The binder covers a largely helical surface of a hemerythrin-like domain-containing protein from Mycobacteriaceae, where nonpolar side chains lie among glutamines and charged residues. All structures and effects on binding described here come from calculation rather than experiment.

Target sequence: MVETFVHSTDDVVEFLRGQHNQIKDMFDDVVHASGSPARERAFVELRQLLAVHETAEEMVVHPRARRDIDGGDIIVDARLLEEHEAKEQLAALEDMDIDSQEFMDALIVFKATVVDHAEREETPRSSTGSSATSPQMS

Starting binder sequence: NEYIRKFFDQLEYIYDAFLNTDNPRVKRTLAETYNLLFRLMLDYFEENGDDDDEDREEYEAFREEAEDMYEDIRDAVDGDGDDDDFFGR

The binder is an 89-residue miniprotein. Its first helix crosses target residues Gln48, Val52, Thr55 and Met59. Its second runs from target Glu45 and Leu49 past Gln19 and Phe15 to Val60 and Phe5. Each design mutates the parent, meaning the best binder so far, and is compared with it.

## Design 1

With Y13H, V26I and F38W together, predicted binding is weaker. In the parent, Tyr13 of the first helix lies against target Ala51 and Val52. In the second helix, Val26 meets target Glu45, while Phe38 has no lasting contact with the target. The mutant cannot be placed reliably, and the loss cannot be assigned to any one mutation.

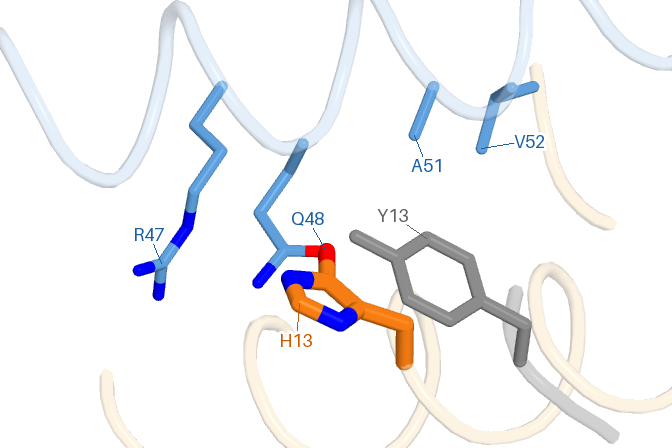
Y13H beside target Gln48, Ala51 and Val52, with the old side chain gray, the new one orange and target residues blue. These views use one predicted model apiece and draw its polar contacts as dashes; a bond that most other predictions lack is treated as absent in the text.

## Design 2

V26A alone is disfavored by the calculation. Trimming the binder's valine to a methyl group removes much of the surface that rests against target Glu45, and no clear binding mode emerges. Even a glutamate offers a nonpolar stem, which alanine may be too short to cover.

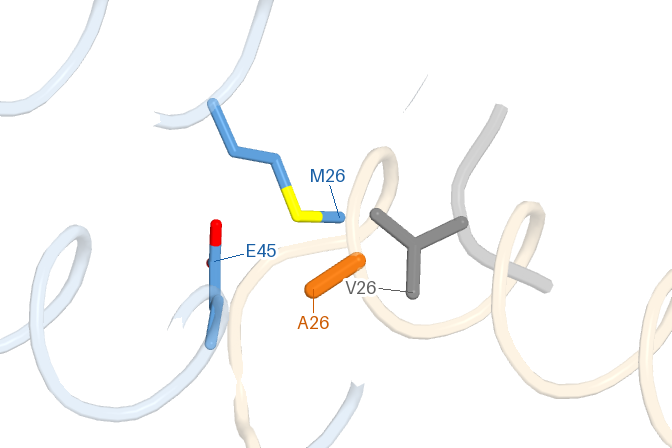
V26A near target Met26 and Glu45.

## Design 3

The charge reversal E32K is expected to reduce affinity. The parent's Glu32, in the second helix, leans against target Phe15, whereas the lysine variant has no well-defined position on the target. No salt bridge to the target is at stake, so the contacts leave the penalty unexplained.

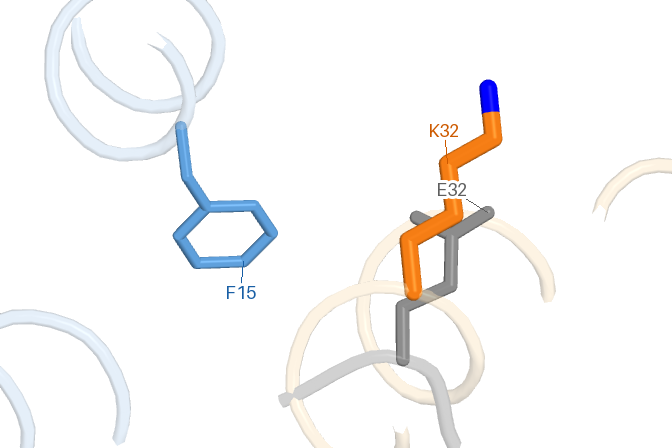
E32K beside target Phe15.

## Design 4

I14G leaves predicted binding about the same. Ile14, in the binder's first helix, rests on target Val52, which glycine only grazes. This hydrophobic contact appears dispensable, but removing it brings no advantage, and the parent is retained.

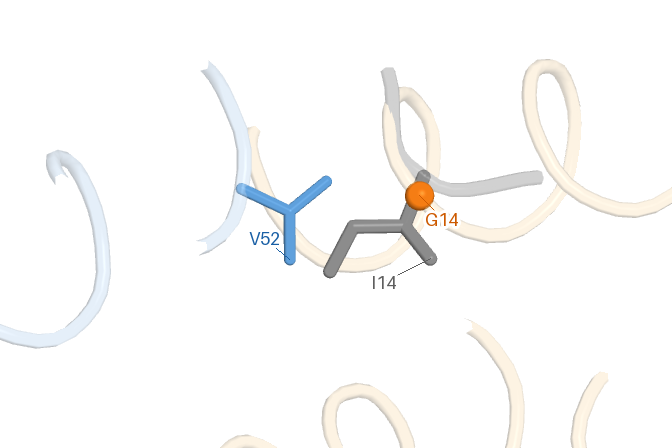
I14G opposite target Val52.

## Design 5

The calculation is essentially indifferent to E32L. Leucine keeps the contact with target Phe15, as suits a nonpolar side chain beside an aromatic ring. Elsewhere, binder Thr21 gains contact with target Glu45, and binder Arg39 leaves target Phe5. Position 32 evidently needs no negative charge, although lysine fares poorly there. The mutation is not kept.

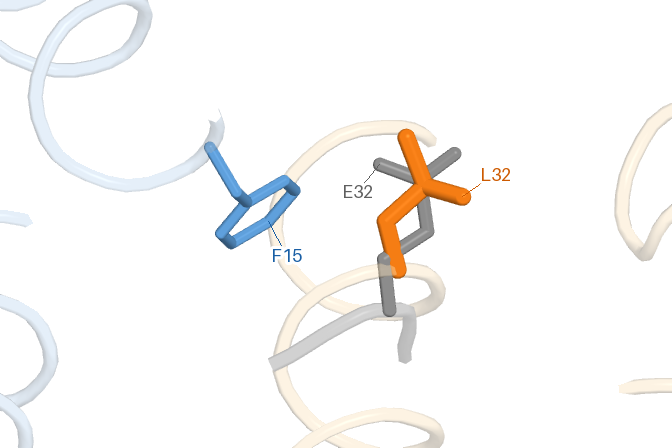
E32L beside target Phe15.

## Design 6

Combining V26P, F38V and R39I in the second helix weakens predicted binding. The parent's Val26 and Arg39 touch target Glu45 and Phe5, respectively, while its Phe38 contributes no consistent contact. The mutant's placement is uncertain. Proline may disturb the helix, and the smaller residue at 38 may loosen the binder's fold, but neither effect is isolated.

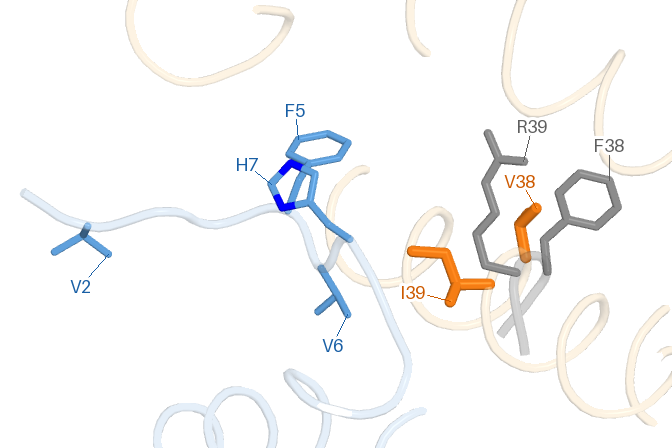
R39I and F38V near target Val2, Phe5, Val6 and His7.

## Design 7

Y13F is expected to lower affinity. Phenylalanine retains the ring that the binder sets against target Ala51 and Val52, yet the model no longer settles on a dependable complex. The hydroxyl group thus seems to matter, though it makes no hydrogen bond to the target in the parent and its role is unclear.

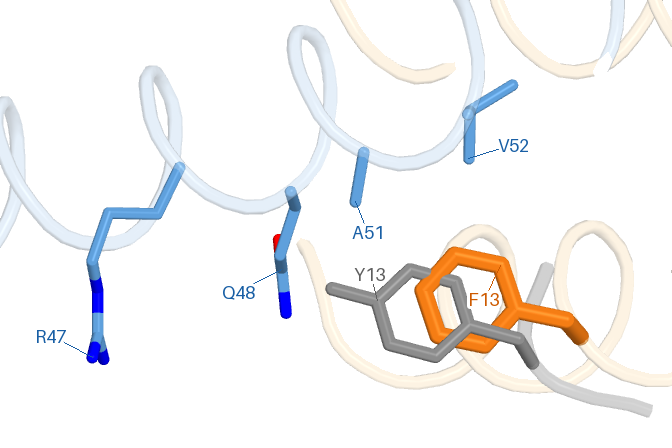
Y13F beside target Gln48, Ala51 and Val52.

## Design 8

The calculation disfavors the set A17K, E32Q and N35D. In the parent, Ala17 of the first helix touches target Gln48, Glu32 touches target Phe15, and Asn35 of the second helix has no regular partner on the target. All three mutations alter charge, and without a trustworthy model of the complex their effects cannot be separated.

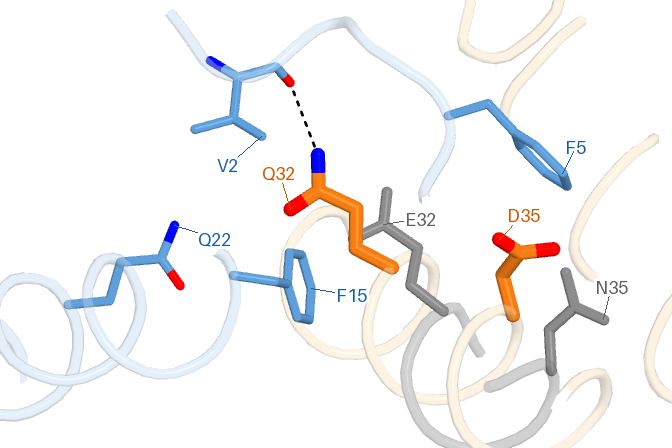
E32Q and N35D near target Phe5, Phe15 and Gln22.

## Design 9

Y3W makes little difference to predicted affinity. Tyr3, at the start of the binder's first helix, only brushes target Met59 and Pro63, and tryptophan finds no stable contact. A larger ring seems to offer nothing at this edge, so the starting sequence remains the parent.

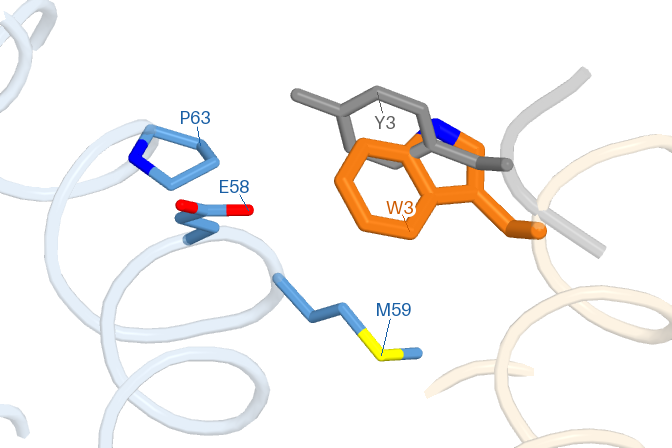
Y3W near target Glu58, Met59 and Pro63.

## Design 10

With L40A, predicted binding is far stronger. Position 40, in the second helix, still contacts target Val60, but the binder shifts. Its Leu36 now reaches Val60 too, and its Gln10 meets target Met59. In exchange, binder Tyr13 leaves target Ala51, and binder Thr29 loses its packing and hydrogen bond with target Gln22.

A plausible reading is that leucine props the helix away from the target, whereas alanine lets neighboring side chains settle against the nonpolar patch. This design becomes the parent.

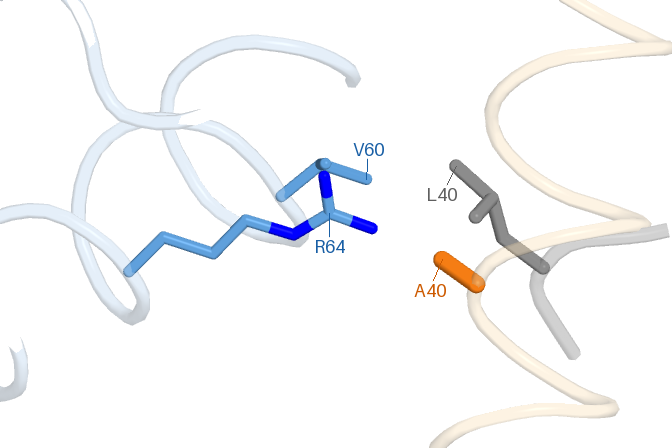
L40A beside target Val60 and Arg64.

## Design 11

Y3K, A17S and R39L together are roughly neutral in the calculation. The new parent's Tyr3 lies against target Met59, a contact that lysine does not hold. Serine at 17 makes only glancing contact with target Gln48. Leucine at 39 still touches target Val6 but cannot reproduce arginine's hydrogen bond to that residue's backbone. Binder Tyr13 also leaves target Val52. These losses appear tolerable as a group, but none of the mutations is kept.

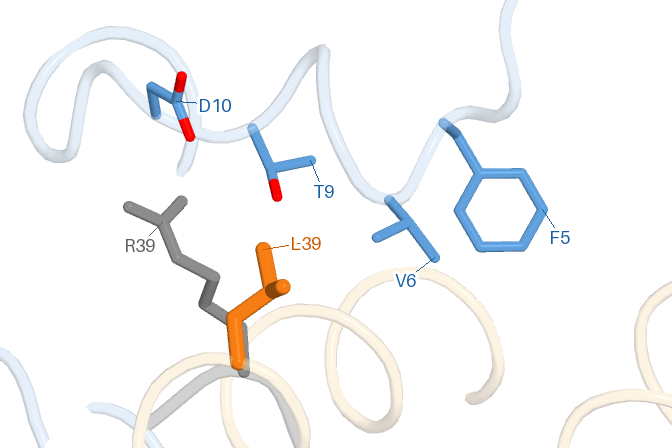
R39L near target Phe5, Val6, Thr9 and Asp10.

## Design 12

L36I, L37N and E71L are together expected to reduce affinity sharply. The parent's Leu36 spans target Phe15 and Val60, and its Leu37 skims target Thr55, Ala56, Met59 and Val60. Glu71, in the third helix, does not engage the target consistently. No convincing complex is found for the mutant. Changing the branching at 36 and putting an amide at 37 could spoil the hydrophobic fit, though the individual costs are unknown.

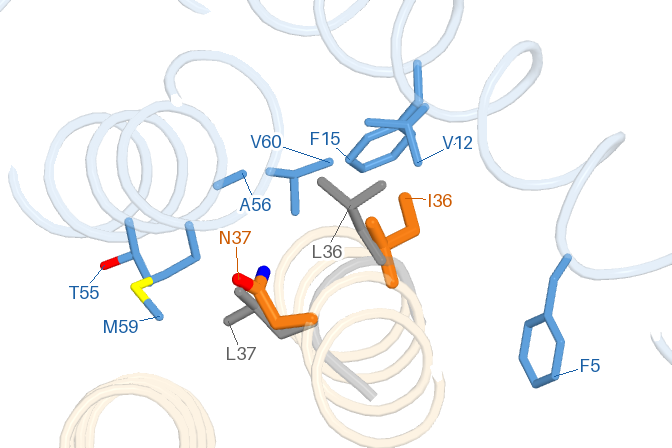
L36I and L37N facing target Phe15, Ala56, Met59 and Val60.

## Design 13

Predicted binding holds steady with A17T. Threonine touches target Gln48 just as the binder's alanine does, and its hydroxyl gains no hydrogen bond to the target. The site appears to have room for a somewhat larger residue, but the parent stays in place.

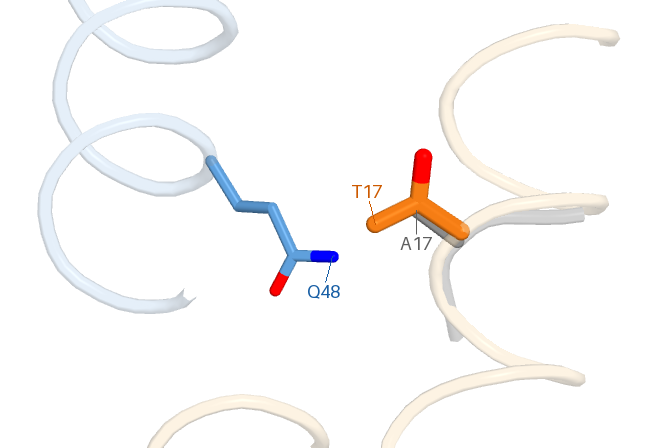
A17T beside target Gln48.

## Design 14

Q10A has no appreciable effect on predicted affinity. Gln10, in the first helix, hydrogen-bonds to target Thr55 and lies against both Thr55 and Met59, which alanine scarcely reaches. Binder Arg25 also loses a salt bridge to target Asp29. Meanwhile, binder Tyr13 regains target Ala51, and binder Thr29 recovers its hydrogen bond to target Gln22. These gains may offset the losses, and the parent is unchanged.

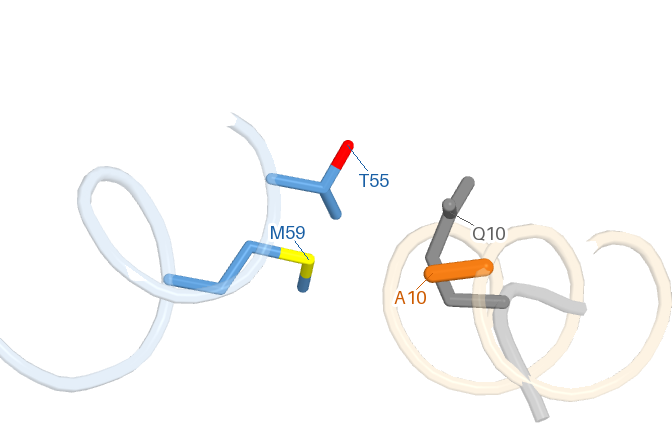
Q10A opposite target Thr55 and Met59.

## Design 15

T33W is strongly disfavored by the calculation. Thr33, in the second helix, fits against target Phe15 and Val52 and hydrogen-bonds to target Gln19. Tryptophan instead touches target Gln19, Ile23, Leu49, Val52 and His53 and hydrogen-bonds to target Gln22. The binder moves, separating its Gln10 from target Met59, its Thr29 from target Gln19, and its Leu36 from target Val60. The bulky ring seems to win local contacts at the expense of the overall fit.

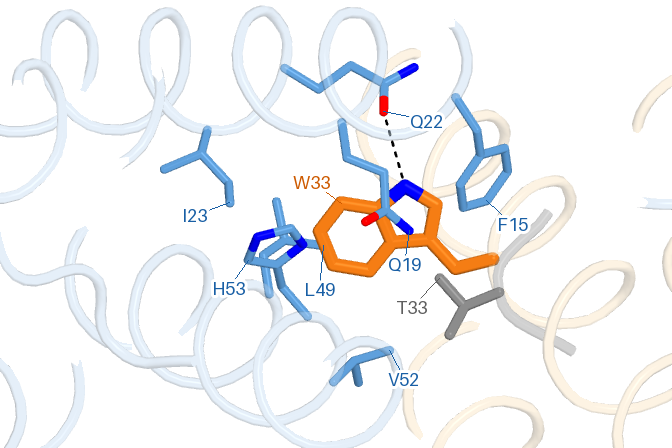
T33W among target Phe15, Gln19, Gln22, Ile23, Leu49, Val52 and His53.

## Design 16

Predicted binding is much weaker with K6N, Q10I and L30A. In the parent, Lys6 and Gln10 of the first helix cover target Met59, Gln10 also bonds to target Thr55, and Leu30 of the second helix meets target Val52. The mutant's binding mode is unresolved. Since Q10A is tolerated, losing the glutamine's hydrogen bond is an unlikely explanation by itself. Isoleucine's branched shape or the shorter residues at 6 and 30 could be responsible.

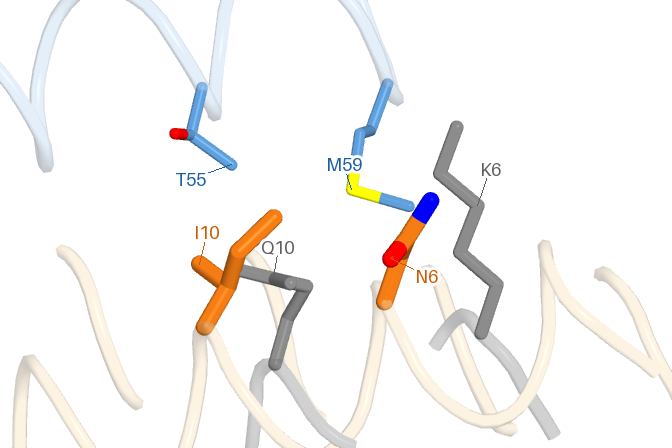
Q10I and K6N near target Thr55 and Met59.

## Design 17

A17Q, T21Y and R25N together are expected to enhance affinity. Glutamine at 17 maintains contact with target Gln48. In the loop between the first two helices, Thr21 only just reaches target Glu45 and Gln48, but tyrosine lies against both and hydrogen-bonds to Gln48. Binder Tyr13 gains a hydrogen bond to Gln48 as well.

Asparagine at 25 gives up arginine's contact with target Gln22 and its salt bridge to target Asp29. Binder Gln10 loses its hydrogen bond to target Thr55, and binder Tyr13 and Ile14 leave target Val52. Closer engagement of Gln48 may outweigh these losses, although no mutation can be credited alone. All three are kept.

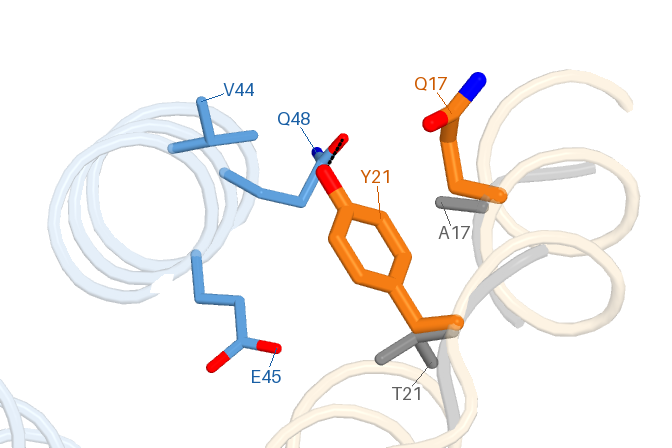
T21Y and A17Q beside target Val44, Glu45 and Gln48.

## What the predictions favor

The best design overall carries A17Q, T21Y, R25N and L40A. Its interface is modeled with confidence, and its predicted binding is far stronger than that of the starting binder.

Final binder sequence: NEYIRKFFDQLEYIYDQFLNYDNPNVKRTLAETYNLLFRAMLDYFEENGDDDDEDREEYEAFREEAEDMYEDIRDAVDGDGDDDDFFGR

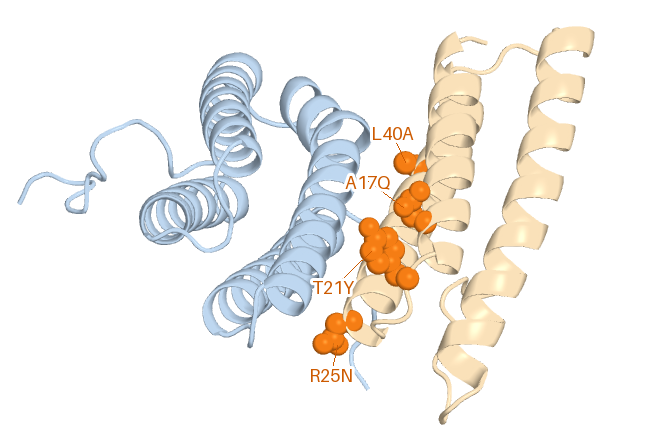
The final complex, with the target pale blue, the binder pale orange and the side chains that differ from the start as orange spheres.

The predictions favor a close fit over the target's nonpolar patch, with compact side chains where the second helix approaches it. The clearest preference is for alanine over leucine at binder position 40, facing target Val60. Threonine suits position 33, where it touches target Val52 and hydrogen-bonds to target Gln19. Around these, the best design places Leu30 on target Val52, Leu36 on target Phe15 and Val60, and Tyr3, Phe7, Gln10 and Leu37 on target Met59.

At target Glu45 and Gln48, the predictions favor side chains that combine packing surface with hydrogen bonding, as binder Tyr13, Tyr21 and Asn23 do between them, supported by Gln17 and Val26. At the other end, binder Asp43 and Glu47 form salt bridges with target Arg64 and Arg67, although their contributions are untested.

Binder positions 3, 10, 14 and 17 tolerate some substitutions. The calculations argue against a bulky ring at 33, alanine at 26, lysine at 32 and removal of the Tyr13 hydroxyl. They also suggest caution in altering the leucines at 30, 36 and 37, though that evidence comes only from combined mutations.